Scientist: The target is a DUF5318 domain-containing protein from Actinomycetota: MFMRRRLGWLSALSITGDDGETIGGVIDHRLSRRVVINEYRRGRLRRDQVCDAHPDLMRAARNFGDETQVRCPICQEDNVVLVTYVFGPRLPHHGRCITRPHELEEFRQLAQREAVHAQGYDSLYTAYVVEACRSCKWHHLLRSLPLMEPSNVPEREPARRKQSHR

The starting nanobody, numbered sequentially along its chain, is: QVQLQESGGGLVQAGGSLRLSCAASGNTSLLQMNGWYRQAPGKEREFVASIISDGNRNYADSVKGRFTISRDNAKNTVYLQMNSLKPEDTAVYYCAVGRQFTIIFEGEFDYWGQGTQVTVSS

The two are predicted to dock like this:
């Protein structure tokens, strides 16, 4: 049985590096991030257009942000932190901020249970990892992470599958 | 800047359908999330539907199963298909777009349309 690392996998996301593998339809927004930063550096975007994090995101960043070693690309005075939101059924339309280490795994398990009853792999819950600078309010979406059981599902692996997770 | 052009509103009988469109033009490099909101006379503006650039969609409970939001990335156009319309759906419908998570915090969209009237008669 292959166990997922709890928060380490998600909290270890590199802003400038690569985590090596895509899991279950993960969308990497680092190219979009580079485009925005370059447009700012060329003067085509103003600081107030890129340093516009909402006060609630800033509060989340200060209270629940995961520290990184990546310097804010705009102000260069602070490191960015990572904040995770989950969207899905029965959640607010503005999403749910992850505030506890086990909460994301709970959503992952819920999503897996609901996918068994749904038809196909359309994500019912998706985690969004956002970087934020607590000093200048820079922010950008880094990853979209569908919260579904990967790999040993028959549609993806028509050969005999390993017992998942449980 | 970004300009939003809404279309598709009108008068329709209960049980009918309408399709709203919102076309975005200008510098759309920052736009990651689209939303539809509505405001009935004497009421506060309320969330209807949203779509994130990865295709993830969210709906208000009052419209689930009846309304469908979709996006045509080639045309930078977002649609709201409204089926099984009820008199309670009568409102001015606003398209909104924004950068990522500024849109998820109510009322903080970067750009709004002028609104299109939807009237559902009994």
């Amino acid at each position: 049985m292959f166990m997922r690392r709890r928060l380490g996998w998600l909290s270890a996301l590199s802003i400038t590096g690569d985590d090596g593998e895509t899991i279950g339809g993960v969308i990497d927004h680092r190219l979009s991030r580079r485009v925005v930063i370059n447009e700012y550096r060329r003067g085509r975007l103003r600081r107030d257009q890129v340093c516009d994090a909402h006060p609630d995101l800033m509060r989340a960043a200060r209270n629940f942000g995961d520290e990184t070693q990546v310097r804010c690309p705009i102000c260069q005075e602070d490191n960015v932190v990572l904040v995770t939101y989950v969207f899905g059924p029965r959640l607010p339309h503005h999403g749910r901020c992850i505030t506890r280490p086990h909460e994301l795994e709970e959503f992952r398990q819920l999503a897996q249970r609901e996918a068994v009853h749904a038809q196909g792999y359309d994500s019912l819950y998706t985690a969004y990892v956002v970087e934020a600078c607590r000093s200048c309010k820079w922010h950008h979406l880094l990853r979209s992470l569908p919260l579904m059981e990967p790999s040993n599902v028959p549609e993806r692996e028509p050969a005999r599958r390993k017992q998942s997770h449980r | 800047q970004v300009q939003l052009q809404e279309s598709g509103g009108g008068l329709v009988q209960a049980g009918g359908s309408l399709r709203l469109s919102c076309a975005a033009s200008g510098n759309t490099s920052l736009l990651q999330m689209n939303g539809w909101y509505r405001q009935a006379p004497g009421k506060e503006r309320e969330f209807v539907a949203s779509i994130i650039s990865d295709g993830n969609r969210n709906y208000a409970d009052s419209v689930k199963g009846r309304f469908t939001i979709s996006r045509d990335n080639a045309k930078n156009t977002v649609y709201l298909q409204m089926n099984s319309l009820k008199p309670e759906d009568t409102a001015v419908y606003y398209c909104a777009v924004g950068r990522q998570f500024t849109i998820i915090f109510e009322g903080e969209f970067d750009y709004w349309g002028q609104g299109t009237q939807v009237t559902v008669s009994s």

Colleague: All structures and outcomes here are computed predictions, not experimental measurements.

Scientist: What does Thr102Pro do in the nanobody's CDR3?

Colleague: Predicted affinity holds steady. Threonine has no stable contact, while proline rests against target Tyr85 and His94. Neither this nor new hydrogen bonds elsewhere brings a net gain, so the starting design remains the current lead.

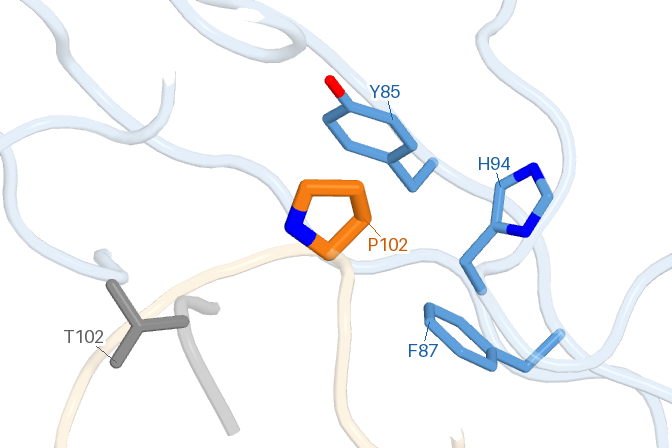
Thr102Pro near target Tyr85, Phe87 and His94, with the old binder overlaid on the new pose (old side chain gray, new orange, target blue). In every panel, a dashed line is a polar contact in that particular model; only those that persist from model to model count as bonds in the text.

Scientist: And Gln100Arg/Phe101Leu/Gly107Ser, all in CDR3?

Colleague: That is expected to hurt. Binder Phe101 originally sits against target Phe87, Tyr128 and Val130, while the other positions lack steady contacts. The variant has no reliable pose, and the changes cannot be judged separately.

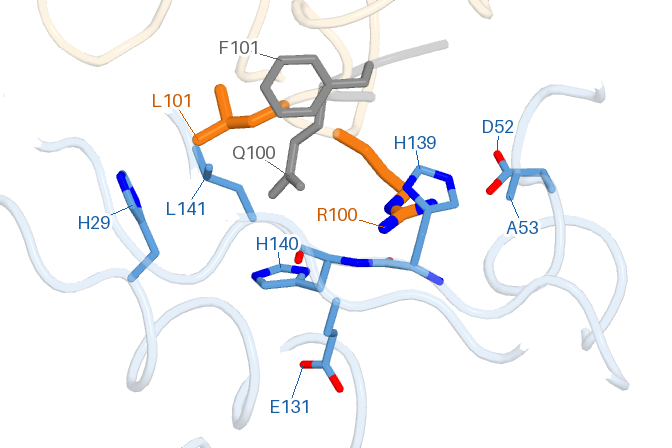
Gln100Arg and Phe101Leu on the earlier pose, near target Asp52, His139 and Leu141.

Scientist: What about reversing a CDR3 charge with Arg99Glu?

Colleague: Predicted affinity falls sharply. The arginine forms a salt bridge with target Asp52 and hydrogen bonds to the backbone of Val50 and His139. The variant's placement is uncertain, but glutamate cannot donate those bonds and would probably repel Asp52.

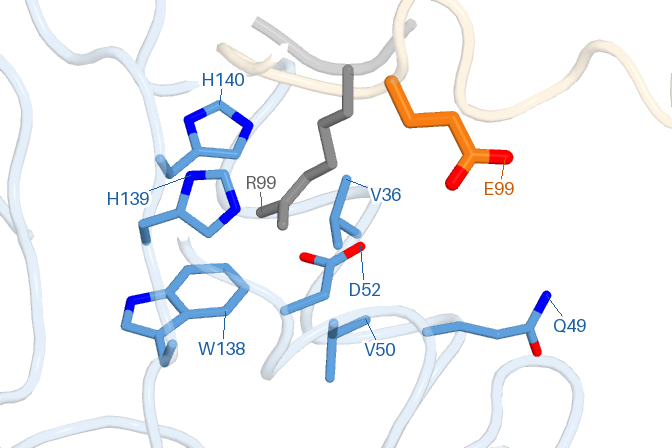
Arg99Glu near target Val50, Asp52 and His139.

Scientist: How does Phe101Leu/Tyr111Phe fare?

Colleague: It is computed to be neutral. Leucine keeps target Val130 but loses Phe87 and Tyr128, and binder position 111 gives up a faint touch on target Gln49. A smaller hydrophobe seems tolerable at 101, which shifts suspicion for the earlier triple variant toward Gln100Arg or Gly107Ser.

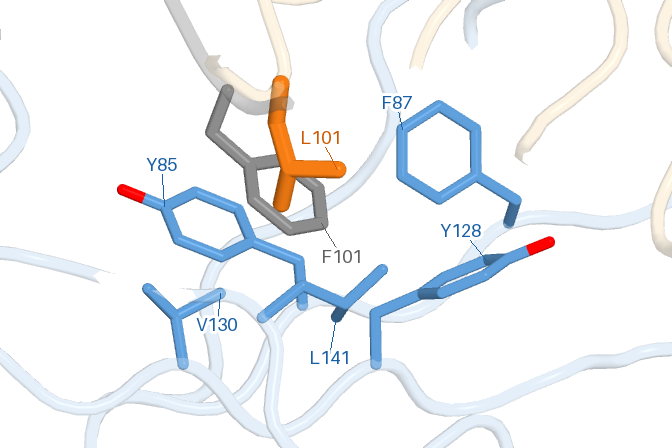
Phe101Leu near target Phe87, Tyr128 and Val130.

Scientist: Suppose CDR2 and CDR3 change together, with Ile52Phe/Gln100Arg?

Colleague: The pair is computed to be unfavorable, with no dependable pose. Binder Ile52 nestles against target Phe87 and Tyr128, where a ring might be too bulky. But Gln100Arg is present again and could account for the loss.

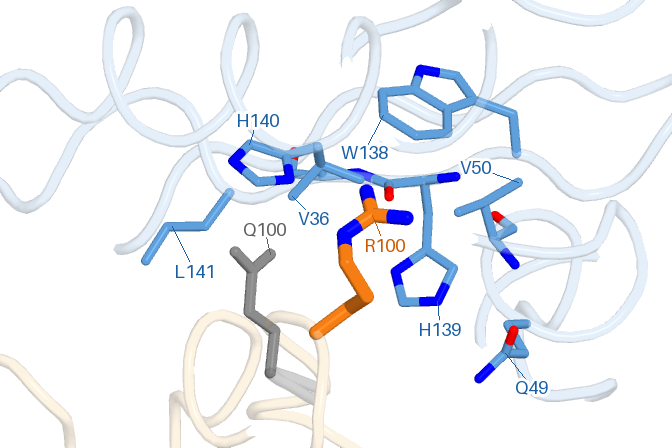
Gln100Arg on the earlier pose, near target Val50, His139 and His140.

Scientist: Does removing a CDR3 ring with Phe105Ser matter?

Colleague: Little difference is expected. The ring only grazes target Asp56, Tyr85 and His94, so it probably contributes little. Serine makes no lasting contact, and binder Asn56 loses its hydrogen bond to target Thr126 without evident cost.

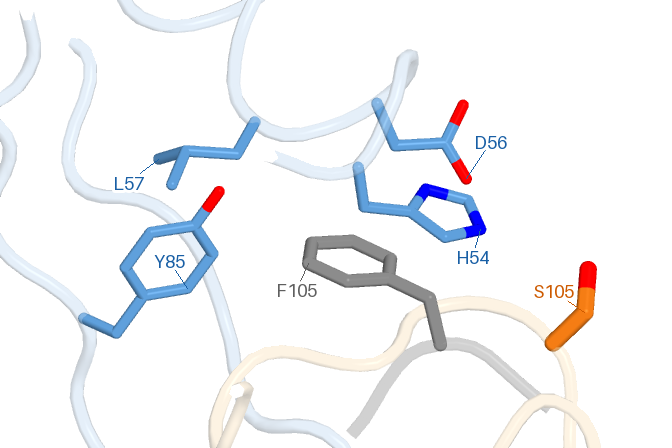
Phe105Ser near target Asp56 and Tyr85.

Scientist: What about Asn58His in CDR2?

Colleague: Predicted affinity stays level. Asparagine brushes target Phe87 and Gly88, and histidine settles more fully onto Phe87, but the closer contact yields no clear benefit.

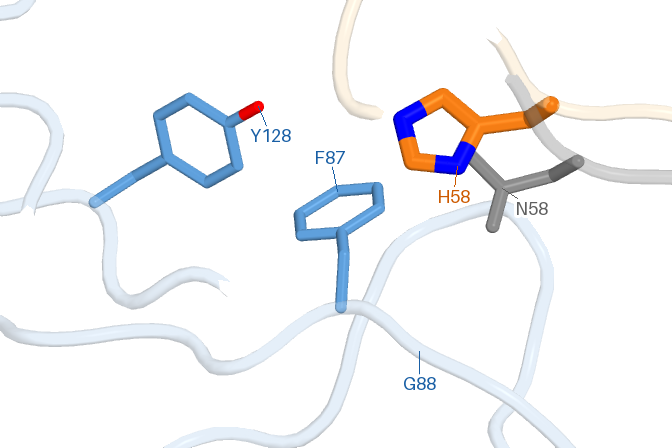
Asn58His near target Phe87 and Gly88.

Scientist: And Asn27Tyr/Phe101Asp, in CDR1 and CDR3?

Colleague: Predicted affinity falls, and the pose becomes uncertain. Binder Asn27 only skims target Leu45, whereas Phe101 occupies a hydrophobic patch. Burying a charge there is plausibly costlier than placing leucine, though the tyrosine may also contribute.

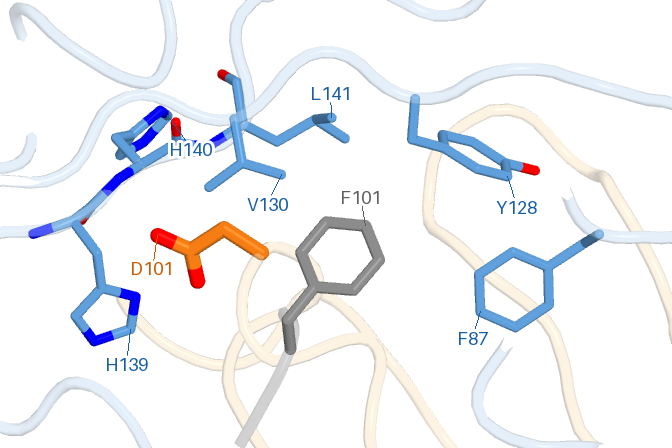
Phe101Asp near target Phe87, Tyr128 and Val130.

Scientist: What happens with Asp110Gln in CDR3?

Colleague: It comes out neutral in the predictions. The aspartate lies near the like charge of target Asp52, and glutamine replaces that pairing with a hydrogen bond. The contacts don't explain why this fails to pay.

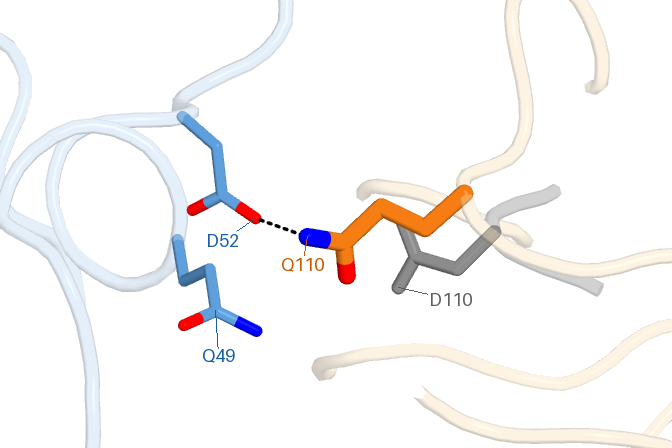
Asp110Gln near target Gln49 and Asp52.

Scientist: How about Leu30Gln/Ile104Thr/Tyr111Thr?

Colleague: These are expected to hurt, and no trustworthy pose emerges. In CDR1, Leu30 covers target Val36, Leu45 and Gln49. In CDR3, Ile104 meets target Phe87 and His94, while Tyr111 is peripheral. Losing hydrophobic packing is a plausible cause, but no change is isolated.

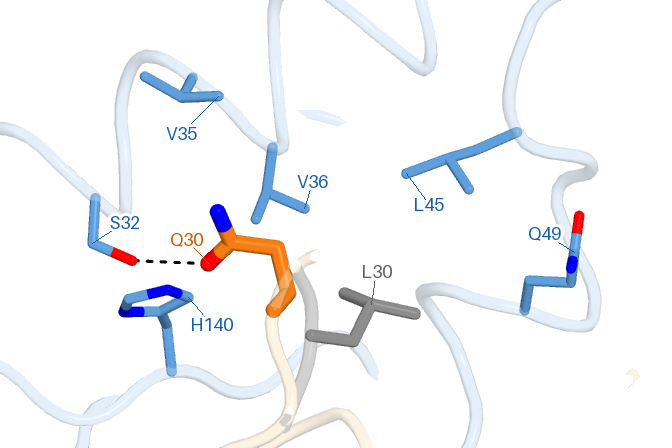
Leu30Gln near target Val36, Leu45 and Gln49.

Scientist: What does Asn56Arg do in CDR2?

Colleague: Predicted affinity rises. Asparagine hydrogen bonds to target Thr126 and Tyr128. Arginine keeps the Thr126 bond, lies along Tyr121 and Tyr128, and reaches the backbone of Tyr121. Its length apparently lets it combine aromatic packing with polar contacts. This variant becomes the current lead.

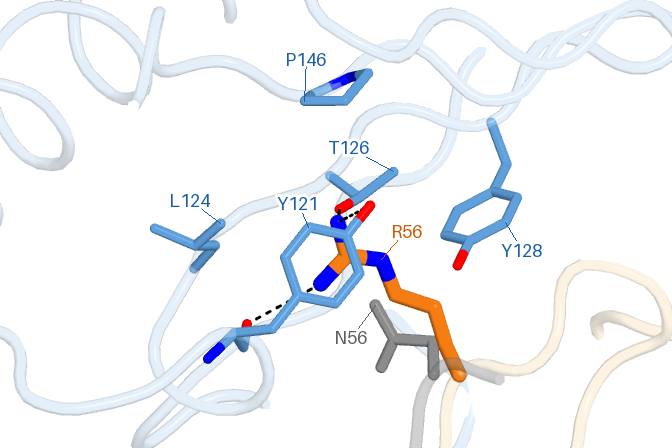
Asn56Arg near target Tyr121, Thr126 and Tyr128.

Scientist: On that background, what about Ser29Ala in CDR1?

Colleague: It is computed to be unfavorable. Both residues make only glancing contact around target Val35, Val36 and Glu39, yet the pose shifts. Binder Ile52 loses target Phe87, and binder Asp54 loses Tyr128. Those losses may explain the drop, though why a missing hydroxyl triggers them is unclear.

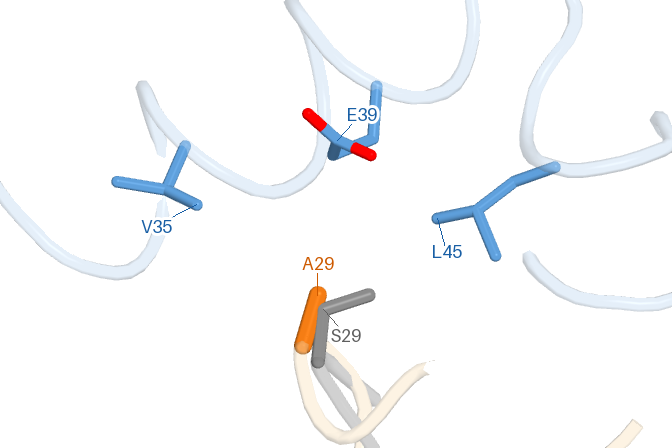
Ser29Ala near target Val35, Glu39 and Leu45.

Scientist: And Thr102His/Ile104Leu in CDR3?

Colleague: That pair is expected to hurt. In the current lead, Thr102 touches target Tyr85 and Ile104 touches His94. Afterward, the histidine barely reaches target His139, and the leucine moves to Phe87 and Tyr128. The nanobody shifts, separating its framework Phe47 from target His93 and breaking its Asp54 bond to Tyr128. The new packing seemingly cannot compensate.

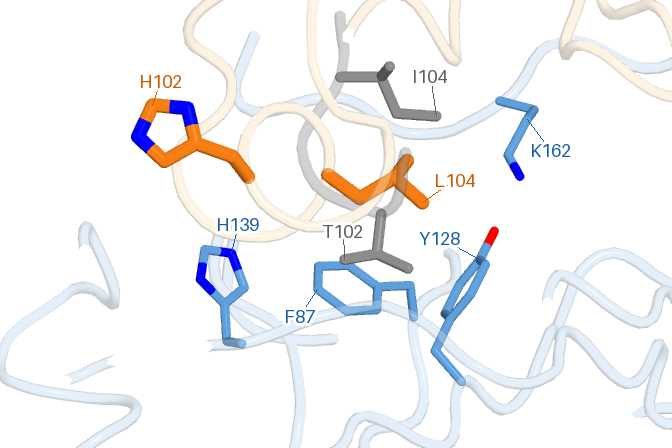
Thr102His and Ile104Leu near target Phe87, Tyr128 and His139, with the old binder overlaid on the new pose.

Scientist: What about Ile103Tyr/Ile104Phe/Glu108Asp in the same loop?

Colleague: This is expected to help. Binder position 103 trades target His54 for packing and a hydrogen bond with His93. Phe104 keeps target His94 and adds His54, Asp56 and Tyr85, while Asp108 retains the hydrogen bond to His54 and also presses against it. Rings may suit this histidine-rich surface, although credit belongs to the set. All three carry into the current lead.

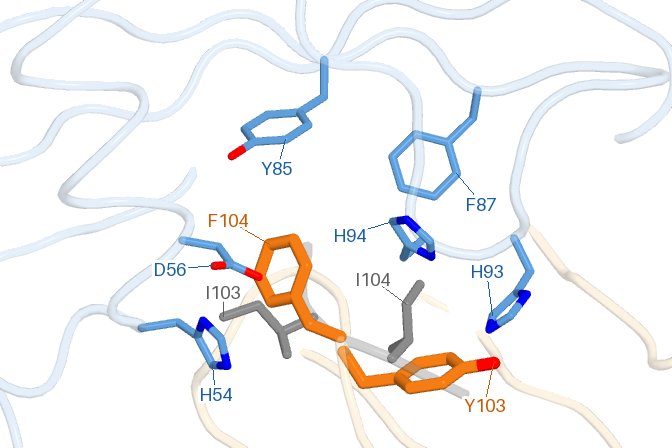
Ile103Tyr and Ile104Phe near target His54, Tyr85, His93 and His94.

Scientist: How does Leu30Gly/Asp54Asn compare, in CDR1 and CDR2?

Colleague: Predicted affinity falls steeply, leaving no credible pose. Glycine removes the side chain that meets target Leu45. Binder Asp54 hydrogen bonds to target Tyr121, Tyr128 and Ser144, and asparagine may accept those bonds less well. Either change could be responsible.

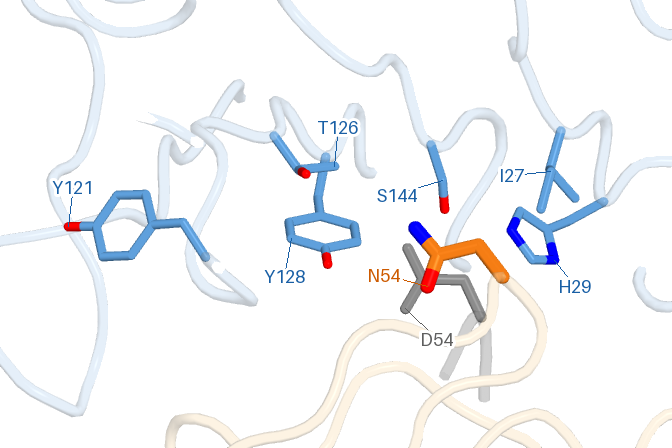
Asp54Asn near target Tyr121, Tyr128 and Ser144.

Scientist: What does Gln100Arg do alone?

Colleague: It is computed to be strongly unfavorable. In the current lead, the glutamine hydrogen bonds to the backbone of target Asp52 and His54. Arginine instead lies against His139, the pose moves, and neighboring binder Arg99 loses its grip on target Val50. This suggests arginine fits poorly here, consistent with both earlier variants containing it.

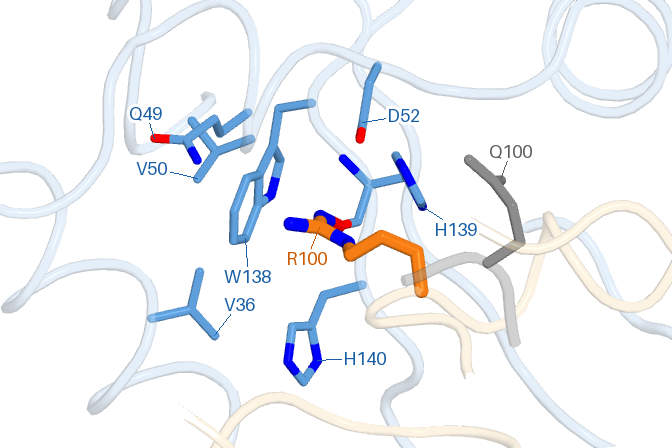
Gln100Arg near target Val50, Asp52 and His139.

Scientist: And Leu31Ile/Asn58Ile, in CDR1 and CDR2?

Colleague: Predicted affinity rises, and both changes are kept. Binder position 31 has no steady contact either way. At 58, isoleucine gives up a hydrogen bond to the backbone of target His93 but packs between His93 and Phe87. That hydrophobic fit may be the benefit, though an indirect effect of Ile31 remains possible.

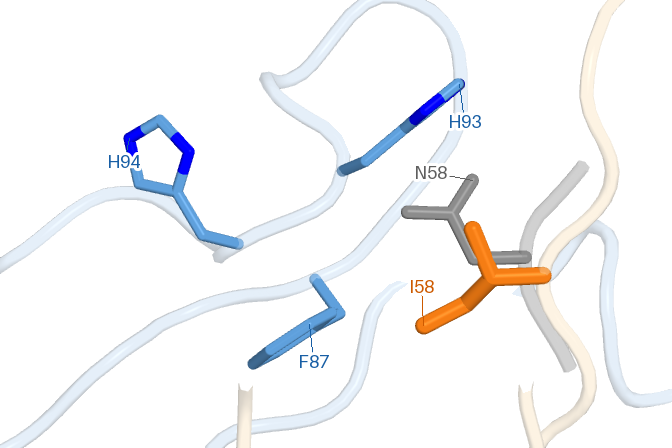
Asn58Ile near target Phe87, His93 and His94.

Scientist: Which design comes out best overall?

Colleague: The one carrying Leu31Ile/Asn56Arg/Asn58Ile/Ile103Tyr/Ile104Phe/Glu108Asp. Its predicted affinity is far above the start's, and its interface is modelled with confidence: QVQLQESGGGLVQAGGSLRLSCAASGNTSLIQMNGWYRQAPGKEREFVASIISDGRRIYADSVKGRFTISRDNAKNTVYLQMNSLKPEDTAVYYCAVGRQFTYFFEGDFDYWGQGTQVTVSS

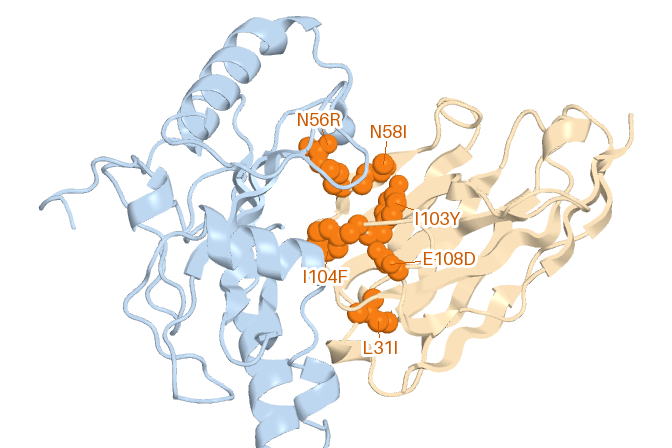
The final complex, with the target pale blue, the binder pale orange and the changed side chains as orange spheres.

Scientist: So what does this target want from a binder?

Colleague: The predictions favor hydrophobic cover around target Phe87 and Tyr128, supplied by binder Ile52, Ile58 and Phe101, with leucine apparently tolerated at 101. Binder Leu30 covers target Leu45. Aromatic rings at binder 103 and 104, introduced together with Asp108, suit the surface formed by target His54, Tyr85 and His93.

The favored polar anchors are binder Arg99 at target Asp52 and the nearby backbone, Gln100 beside it, Asp54 at target Tyr128 and Ser144, and the long Arg56 reaching target Asp122, Thr126 and Tyr128.

The predictions argue against glutamate at binder 99, arginine at 100 and alanine at 29. Less certainly, since these come in combinations, they discourage a negative charge at 101, asparagine at 54, and polar residues or glycine at 30. An added contact alone is not enough, and variants that shift the established pose are computed to fare worse.